# Reading a binder's interface, one mutation at a time

The target is a bacterial toxin of the RelE/ParE family, from a type II toxin-antitoxin system; the sequence used may be one domain of it. In nature, such toxins are held in check by a partner antitoxin.

Target sequence: MRLQVLFEPEARDELRAARDWYEDAQPGLGEDLIVEVETTIERIVRWPELAPRLLVPERSRPVRRAPLRRFPFGLVYVVIEDTLWVLAVAHSRRRPYYWRDCLSP

The binder is a 73-residue helical miniprotein.

Starting design: MARELVREFAEEMKRRILSGEATFEDLVRLYEEYLRRIEETGDPDREDIAFLLLSVGWDFLEAFERGDLEYFR

Structure prediction before any mutation:
Amino acid sequence: MRLQVLFEPEARDELRAARDWYEDAQPGLGEDLIVEVETTIERIVRWPELAPRLLVPERSRPVRRAPLRRFPFGLVYVVIEDTLWVLAVAHSRRRPYYWRDCLSP
Amino acid sequence: MARELVREFAEEMKRRILSGEATFEDLVRLYEEYLRRIEETGDPDREDIAFLLLSVGWDFLEAFERGDLEYFR
């Protein structure tokens, strides 16, 4: 039982736009984003039910969101049968390091 | 506060892992318990805090699977 990973066309466009934006800001930073997305997908595929749900649907599968570690984005996804569908690469409204500051003494 | 729940979760995970008796399933159940508690707090930041819990949980589960006990000290 292995999950196939597919991006909806809009999610793919969102990722490419983010990659291009970061690469313009600093060479290599767009590639760092791609690596981070791939790493996050690997974590999701291993434990697809850990991420918090965005919706509590009556008739649809749960939609979940998993944050990237280094970038202010989250992957919005759903699992349908043997496929993990990435529905969006959504920009966070909050700075990514804010979360880590919660653990500082 | 909900933020304190993340610190508590991290400490309880460490205790269970270092005991040598925790299974992977035990640790996943612990994560799910703390996620529920955070969501029940009504804290206006609870969604952000839940994502922090996930990040900590992922790091700990990965270190547990690779057998890296030094990570938890």

Everything here is computed, not measured: complexes are predicted, and binding is judged from how favorable their interfaces look.

In the starting model, the binder lays its second and third helices across a target patch that is both greasy and positively charged. Binder Trp58 sits among target Thr40, Arg43, Ile44, Trp47 and Ala66. Leu54 and Phe51 cover the neighboring surface around Leu50, Pro52 and Pro67, while Leu61 and Phe24 rest against Trp47. Around them, acidic binder residues face arginines: Asp59 pairs with Arg43 and Arg69, Glu62 with Arg43, and Glu65 with Arg46. At the edge, helix 1 adds Val6 against Leu103.

Each trial changes the best design so far, called the reference. A mutation is carried forward only if it is predicted to improve on that reference.

## Trial 1: Val28Thr

Problem: Val28, on binder helix 2, makes only slight contact with target Leu50. Thr is similar in size but more polar. Is the Val28Thr variant a stronger binder than the reference?

Solution: No, the two are predicted to be equivalent, and the reference keeps Val28. The model does not place Thr28 reliably enough to read its contacts. The original contact was so light that there was probably little to lose.

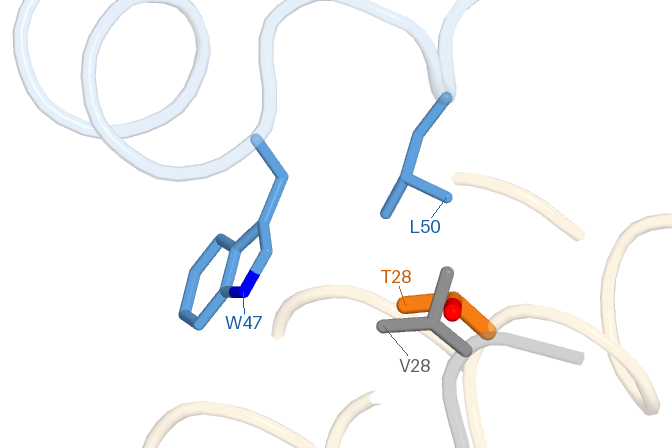
Val28Thr near target Trp47 and Leu50, with the old side chain in gray, the new one in orange and the target's residues in blue. Throughout, dashed lines are the polar contacts of just the one model drawn; the description keeps to bonds found in a majority of the models.

## Trial 2: Asp48Ile

Problem: Asp48, on helix 3, forms a salt bridge with target Arg94. Ile cannot carry that charge. Should Asp48Ile be avoided?

Solution: Not necessarily; its predicted effect is neutral, and Asp48 stays. The position of Ile48 is uncertain, so no replacement contact can be claimed. The salt bridge to Arg94 seems to add little to the predicted binding.

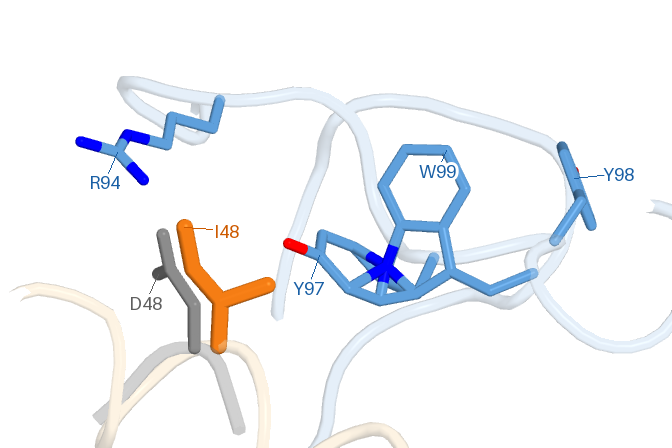
Asp48Ile beside target Arg94, Tyr97, Tyr98 and Trp99.

## Trial 3: Tyr31Asp

Problem: Tyr31, on helix 2, lies against target Leu50 and also hydrogen-bonds to that residue's backbone. Asp is smaller, charged and has no ring. If the Tyr31Asp variant were made, would it lose grip on the target?

Solution: Yes, its grip is predicted to loosen, so Tyr31 remains. No trustworthy contact can be assigned to Asp31. The likely cost is the aromatic ring, which a short acidic side chain cannot replace against a greasy leucine.

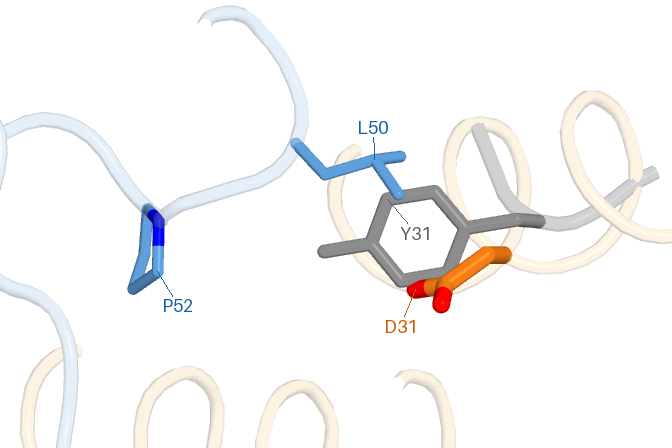
Tyr31Asp near target Leu50 and Pro52.

## Trial 4: Asp26Ser

Problem: Asp26, on helix 2, has no lasting contact with the target. Ser removes its charge. Would Asp26Ser be a step backward for this binder?

Solution: No, it is more like standing still: predicted binding is about the same, and Asp26 is kept. Ser26 does not touch the target steadily either, which fits a position outside the working interface.

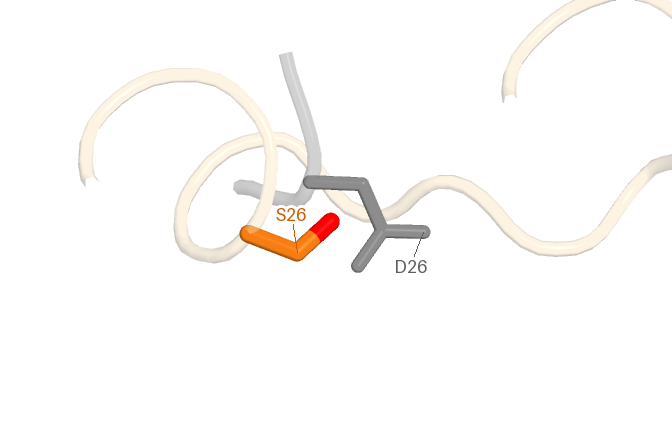
Asp26Ser, with no target residue close enough to be drawn.

## Trial 5: Leu54Lys

Problem: Leu54, on helix 3, packs against target Leu50, Ala51 and Ala66. Lys is longer and ends in a positive charge. Is the Leu54Lys variant a stronger binder than the reference?

Solution: No, it is predicted to be weaker, and Leu54 stays. The model gives no dependable placement for Lys54. A charged group is probably a poor match for the nonpolar surface that leucine covers.

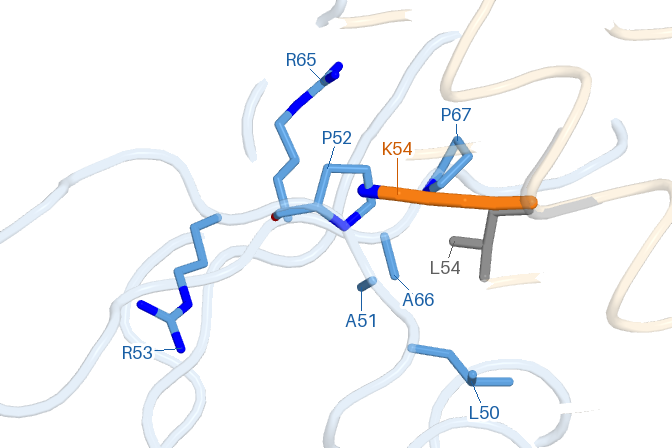
Leu54Lys, superposed on the earlier design, among target residues including Leu50, Ala51, Ala66 and Pro67.

## Trial 6: Phe24Tyr

Problem: Phe24, near the start of helix 2, packs against target Trp47. Tyr keeps the ring and adds a hydroxyl group. Should Phe24Tyr be avoided?

Solution: Not necessarily; the change is predicted to be neutral, and Phe24 remains in the reference. Tyr24 makes only a faint contact with target Arg46 in place of the packing on Trp47. Losing that packing without a penalty hints that it matters little here.

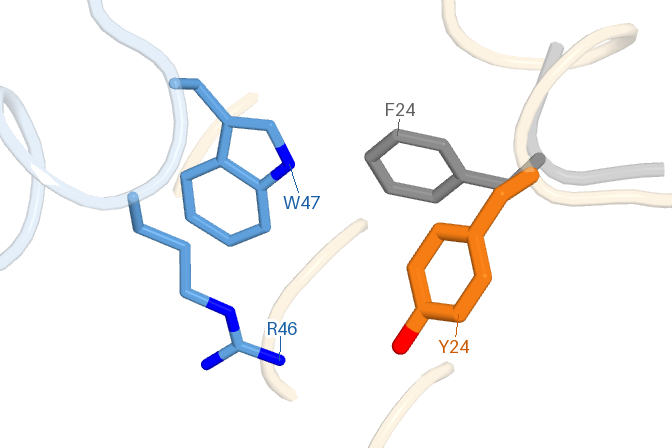
Phe24Tyr near target Arg46 and Trp47.

## Trial 7: Val28Asp

Problem: This trial returns to Val28 and its light touch on target Leu50, now introducing a negative charge. If the Val28Asp variant were made, would it lose grip on the target?

Solution: Yes, its grip is expected to loosen, and Val28 is retained. The contacts of Asp28 cannot be read with confidence. Since the polar but uncharged Thr was tolerated here, the charge itself is the likelier problem beside a nonpolar leucine.

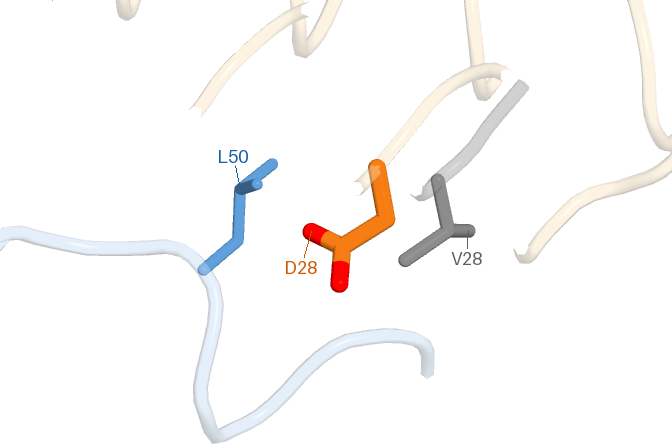
Val28Asp near target Leu50.

## Trial 8: Glu62Arg

Problem: Glu62, on helix 3, packs on target Arg43 and Trp47 and forms a salt bridge with Arg43. Arg reverses the charge. Would Glu62Arg be a step backward for this binder?

Solution: Yes, predicted binding worsens, and Glu62 stays. Arg62 has no reliably modelled contacts. The simplest explanation is charge: an attraction to Arg43 is replaced by a positive group that would tend to repel it.

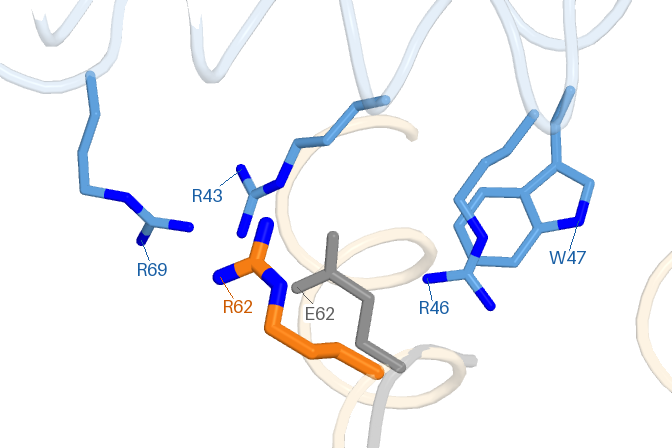
Glu62Arg, superposed on the earlier design, near target Arg43, Arg46, Trp47 and Arg69.

## Trial 9: Phe51Asp

Problem: Phe51, on helix 3, packs on target Pro52, Arg65 and Pro67. Asp gives up a large ring for a small negative charge. Is the Phe51Asp variant a stronger binder than the reference?

Solution: Yes, it is predicted to be stronger, and Asp51 is carried forward in a new reference. Asp51 forms a salt bridge with target Arg65 and still packs on Pro67. Pairing opposite charges probably makes better use of Arg65 than the phenylalanine did.

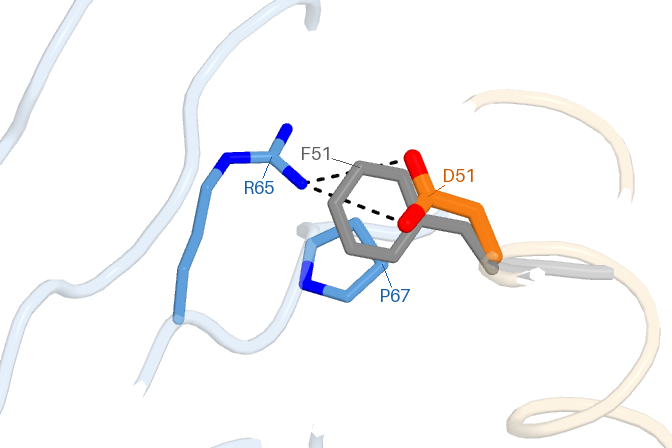
Phe51Asp, superposed with the earlier binder, near target Arg65 and Pro67.

## Trial 10: Leu61Ser

Problem: Leu61, on helix 3, packs against target Trp47. Ser is smaller and polar. Should Leu61Ser be avoided?

Solution: Yes, predicted binding drops by a large margin, so Leu61 is kept. Ser61 is not placed confidently. It likely offers too little nonpolar surface to cover the tryptophan.

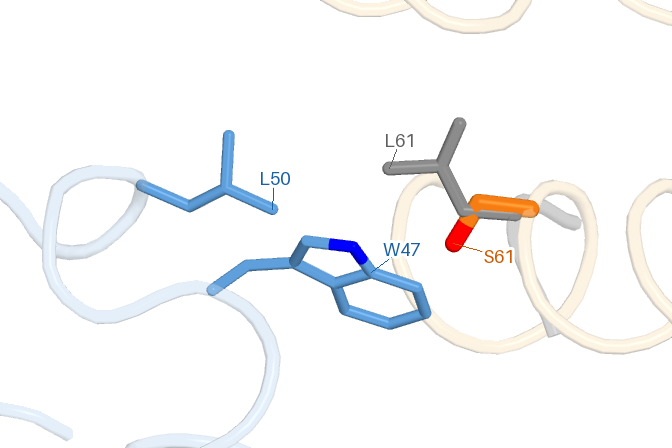
Leu61Ser, superposed on the earlier design, near target Trp47 and Leu50.

## Trial 11: Glu65Met

Problem: Glu65, near the end of helix 3, packs on target Trp47 in the current reference; the starting model also paired it with Arg46. Met is flexible and nonpolar. If the Glu65Met variant were made, would it lose grip on the target?

Solution: Yes, the prediction is a looser grip, and Glu65 stays. The model leaves Met65's contacts unclear. Its lack of negative charge is a plausible drawback so close to Arg46.

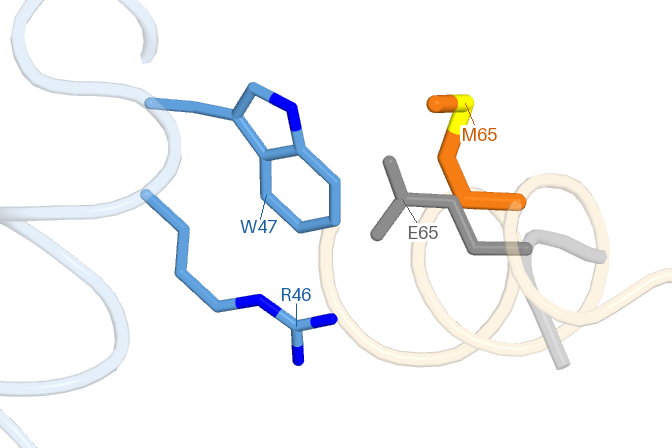
Glu65Met near target Arg46 and Trp47.

## Trial 12: Leu35Val

Problem: Leu35, on helix 2, packs against target Pro52. Val is also nonpolar, but shorter. Would Leu35Val be a step backward for this binder?

Solution: Yes, binding is predicted to worsen, and Leu35 remains. Val35 has no contact that can be relied on. With polarity hardly changed, the smaller size is the likely reason.

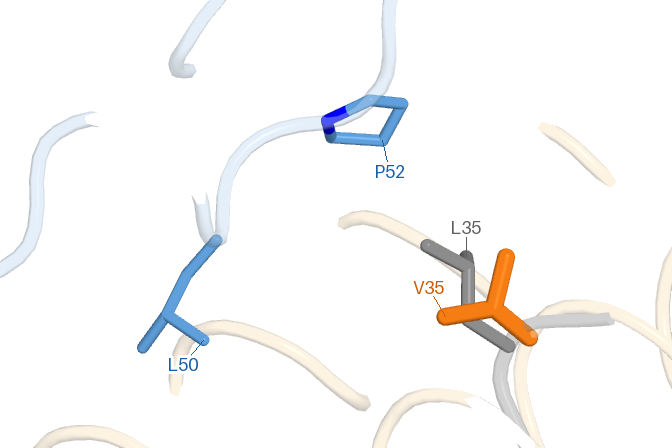
Leu35Val, superposed on the earlier design, near target Leu50 and Pro52.

## Trial 13: Phe24Ile

Problem: Phe24 still packs on target Trp47. Where Tyr kept the ring, Ile replaces it with a branched aliphatic chain. Is the Phe24Ile variant a stronger binder than the reference?

Solution: Yes, it is predicted to be stronger, and Ile24 joins Asp51 in the reference. Yet Ile24 has no steady contact with the target, so the contacts do not explain the gain.

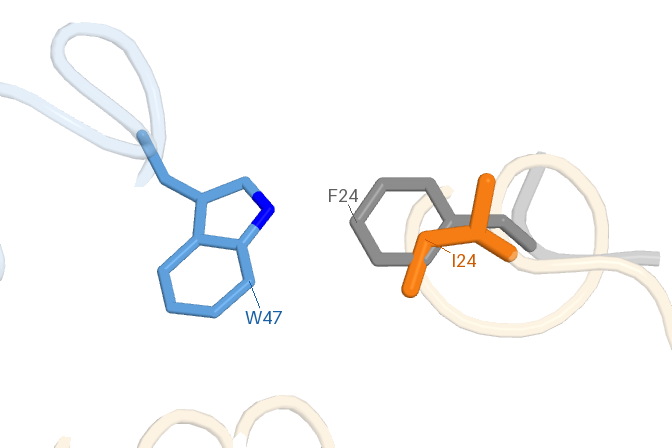
Phe24Ile near target Trp47.

## Trial 14: Ser55Glu

Problem: Ser55, on helix 3, hydrogen-bonds to target Arg69. Glu is longer and negatively charged. Should Ser55Glu be avoided?

Solution: Not necessarily; it is predicted to be neutral, and Ser55 stays. Glu55 packs on Arg69 and forms a salt bridge with it. Trading a hydrogen bond for a salt bridge to the same residue apparently brings no net gain.

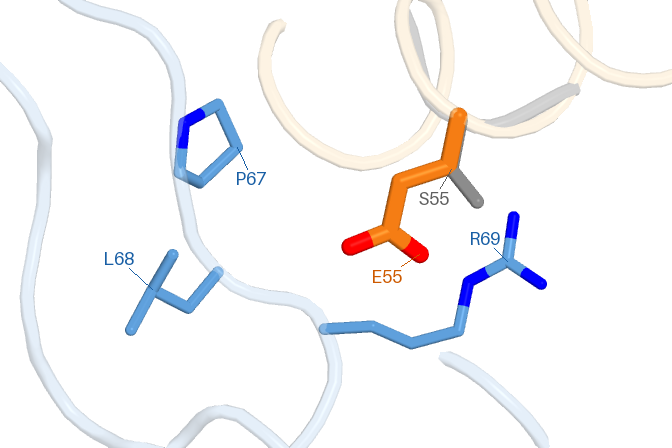
Ser55Glu, superposed with the earlier binder, near target Pro67, Leu68 and Arg69.

## Trial 15: Trp58Asp

Problem: Trp58, on helix 3, packs on target Thr40, Arg43, Ile44, Trp47 and Ala66. Asp is far smaller and charged. If the Trp58Asp variant were made, would it lose grip on the target?

Solution: Yes, its grip is predicted to loosen greatly, and Trp58 is kept. Asp58 has no clear modelled position. It is probably too small to fill the space of the tryptophan, despite the arginine nearby.

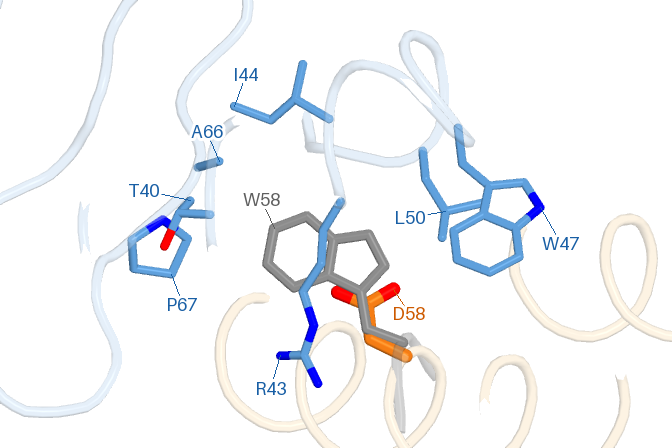
Trp58Asp, superposed on the earlier design, among target residues including Thr40, Arg43, Ile44, Trp47 and Ala66.

## Trial 16: Ser55Phe

Problem: Ser55 and its hydrogen bond to target Arg69 are tested again, this time with a large aromatic side chain. Would Ser55Phe be a step backward for this binder?

Solution: No, it is a predicted step forward, and Phe55 enters the reference beside Asp51 and Ile24. Phe55 packs on target Pro67, Leu68 and Arg69. Nearby, Leu54 gains contact with Pro67 but loses Ala66, and Trp58 loses Ile44. The broader nonpolar contact made by Phe55 likely outweighs the lost hydrogen bond.

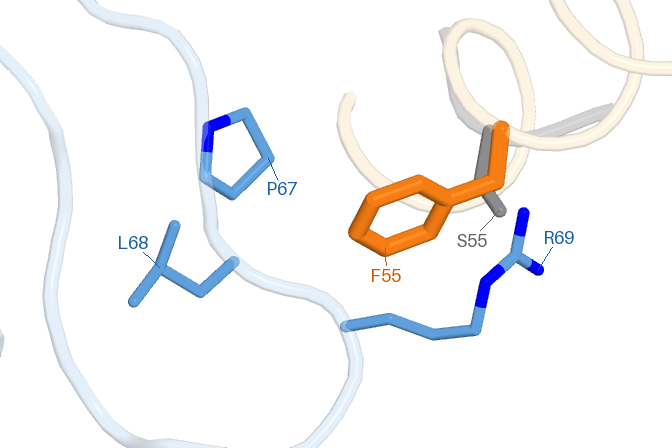
Ser55Phe near target Pro67, Leu68 and Arg69.

## Trial 17: Glu47Asp

Problem: Glu47, on helix 3, has no steady contact with the target. Asp keeps the charge on a shorter side chain. Is the Glu47Asp variant a stronger binder than the reference?

Solution: No, it is predicted to be equivalent, and Glu47 stays. Asp47 does not reach the target steadily either, so a small effect is unsurprising.

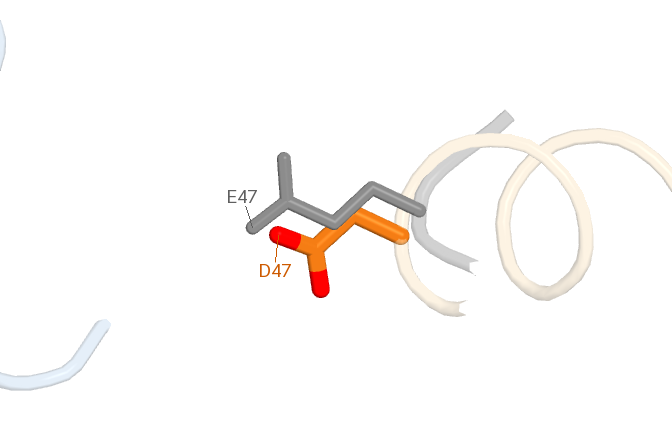
Glu47Asp, with no target residue close enough to be drawn.

## The final design

The best design carries Phe24Ile, Phe51Asp and Ser55Phe, and is predicted to bind far better than the starting one.

Final design: MARELVREFAEEMKRRILSGEATIEDLVRLYEEYLRRIEETGDPDREDIADLLLFVGWDFLEAFERGDLEYFR

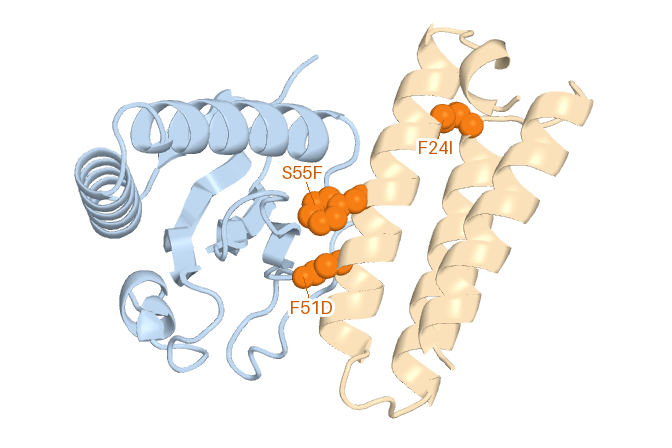
The whole final complex, with the target in pale blue, the binder in pale orange and the side chains that differ from the start as orange spheres.

## What this target wants from a binder

The predictions favor a third helix that carries most of the interface. At its center, they favor a large aromatic at 58 and a leucine at 61, both meeting target Trp47; these positions gave the heaviest predicted losses when made small and polar. Leucine also suits 54, over Leu50 and its neighbors, where lysine does poorly. At 55, a phenylalanine over Pro67, Leu68 and Arg69 is preferred to either serine or glutamate.

The target's arginines call for acidic partners: Asp51 for Arg65, Glu62 for Arg43 and Arg46, and Glu65 for Arg46. Asp59 also pairs with Arg43 and Arg69, though it was never tested. A charge pair is not always worth seeking, however: losing the one to Arg94 cost nothing, and adding one to Arg69 through Glu55 gained nothing.

On helix 2, the predictions favor tyrosine at 31 and leucine at 35, against Leu50 and Pro52. Position 28 tolerates threonine but not aspartate. Isoleucine is favored at 24, for reasons the contacts leave open.

What to avoid, then, is charge against the Leu50 surface, positive charge beside the arginines, and small side chains where Trp47 needs covering. Most positions saw only one or two replacements, so these are leanings rather than rules, and only experiments can show whether any of these designs binds.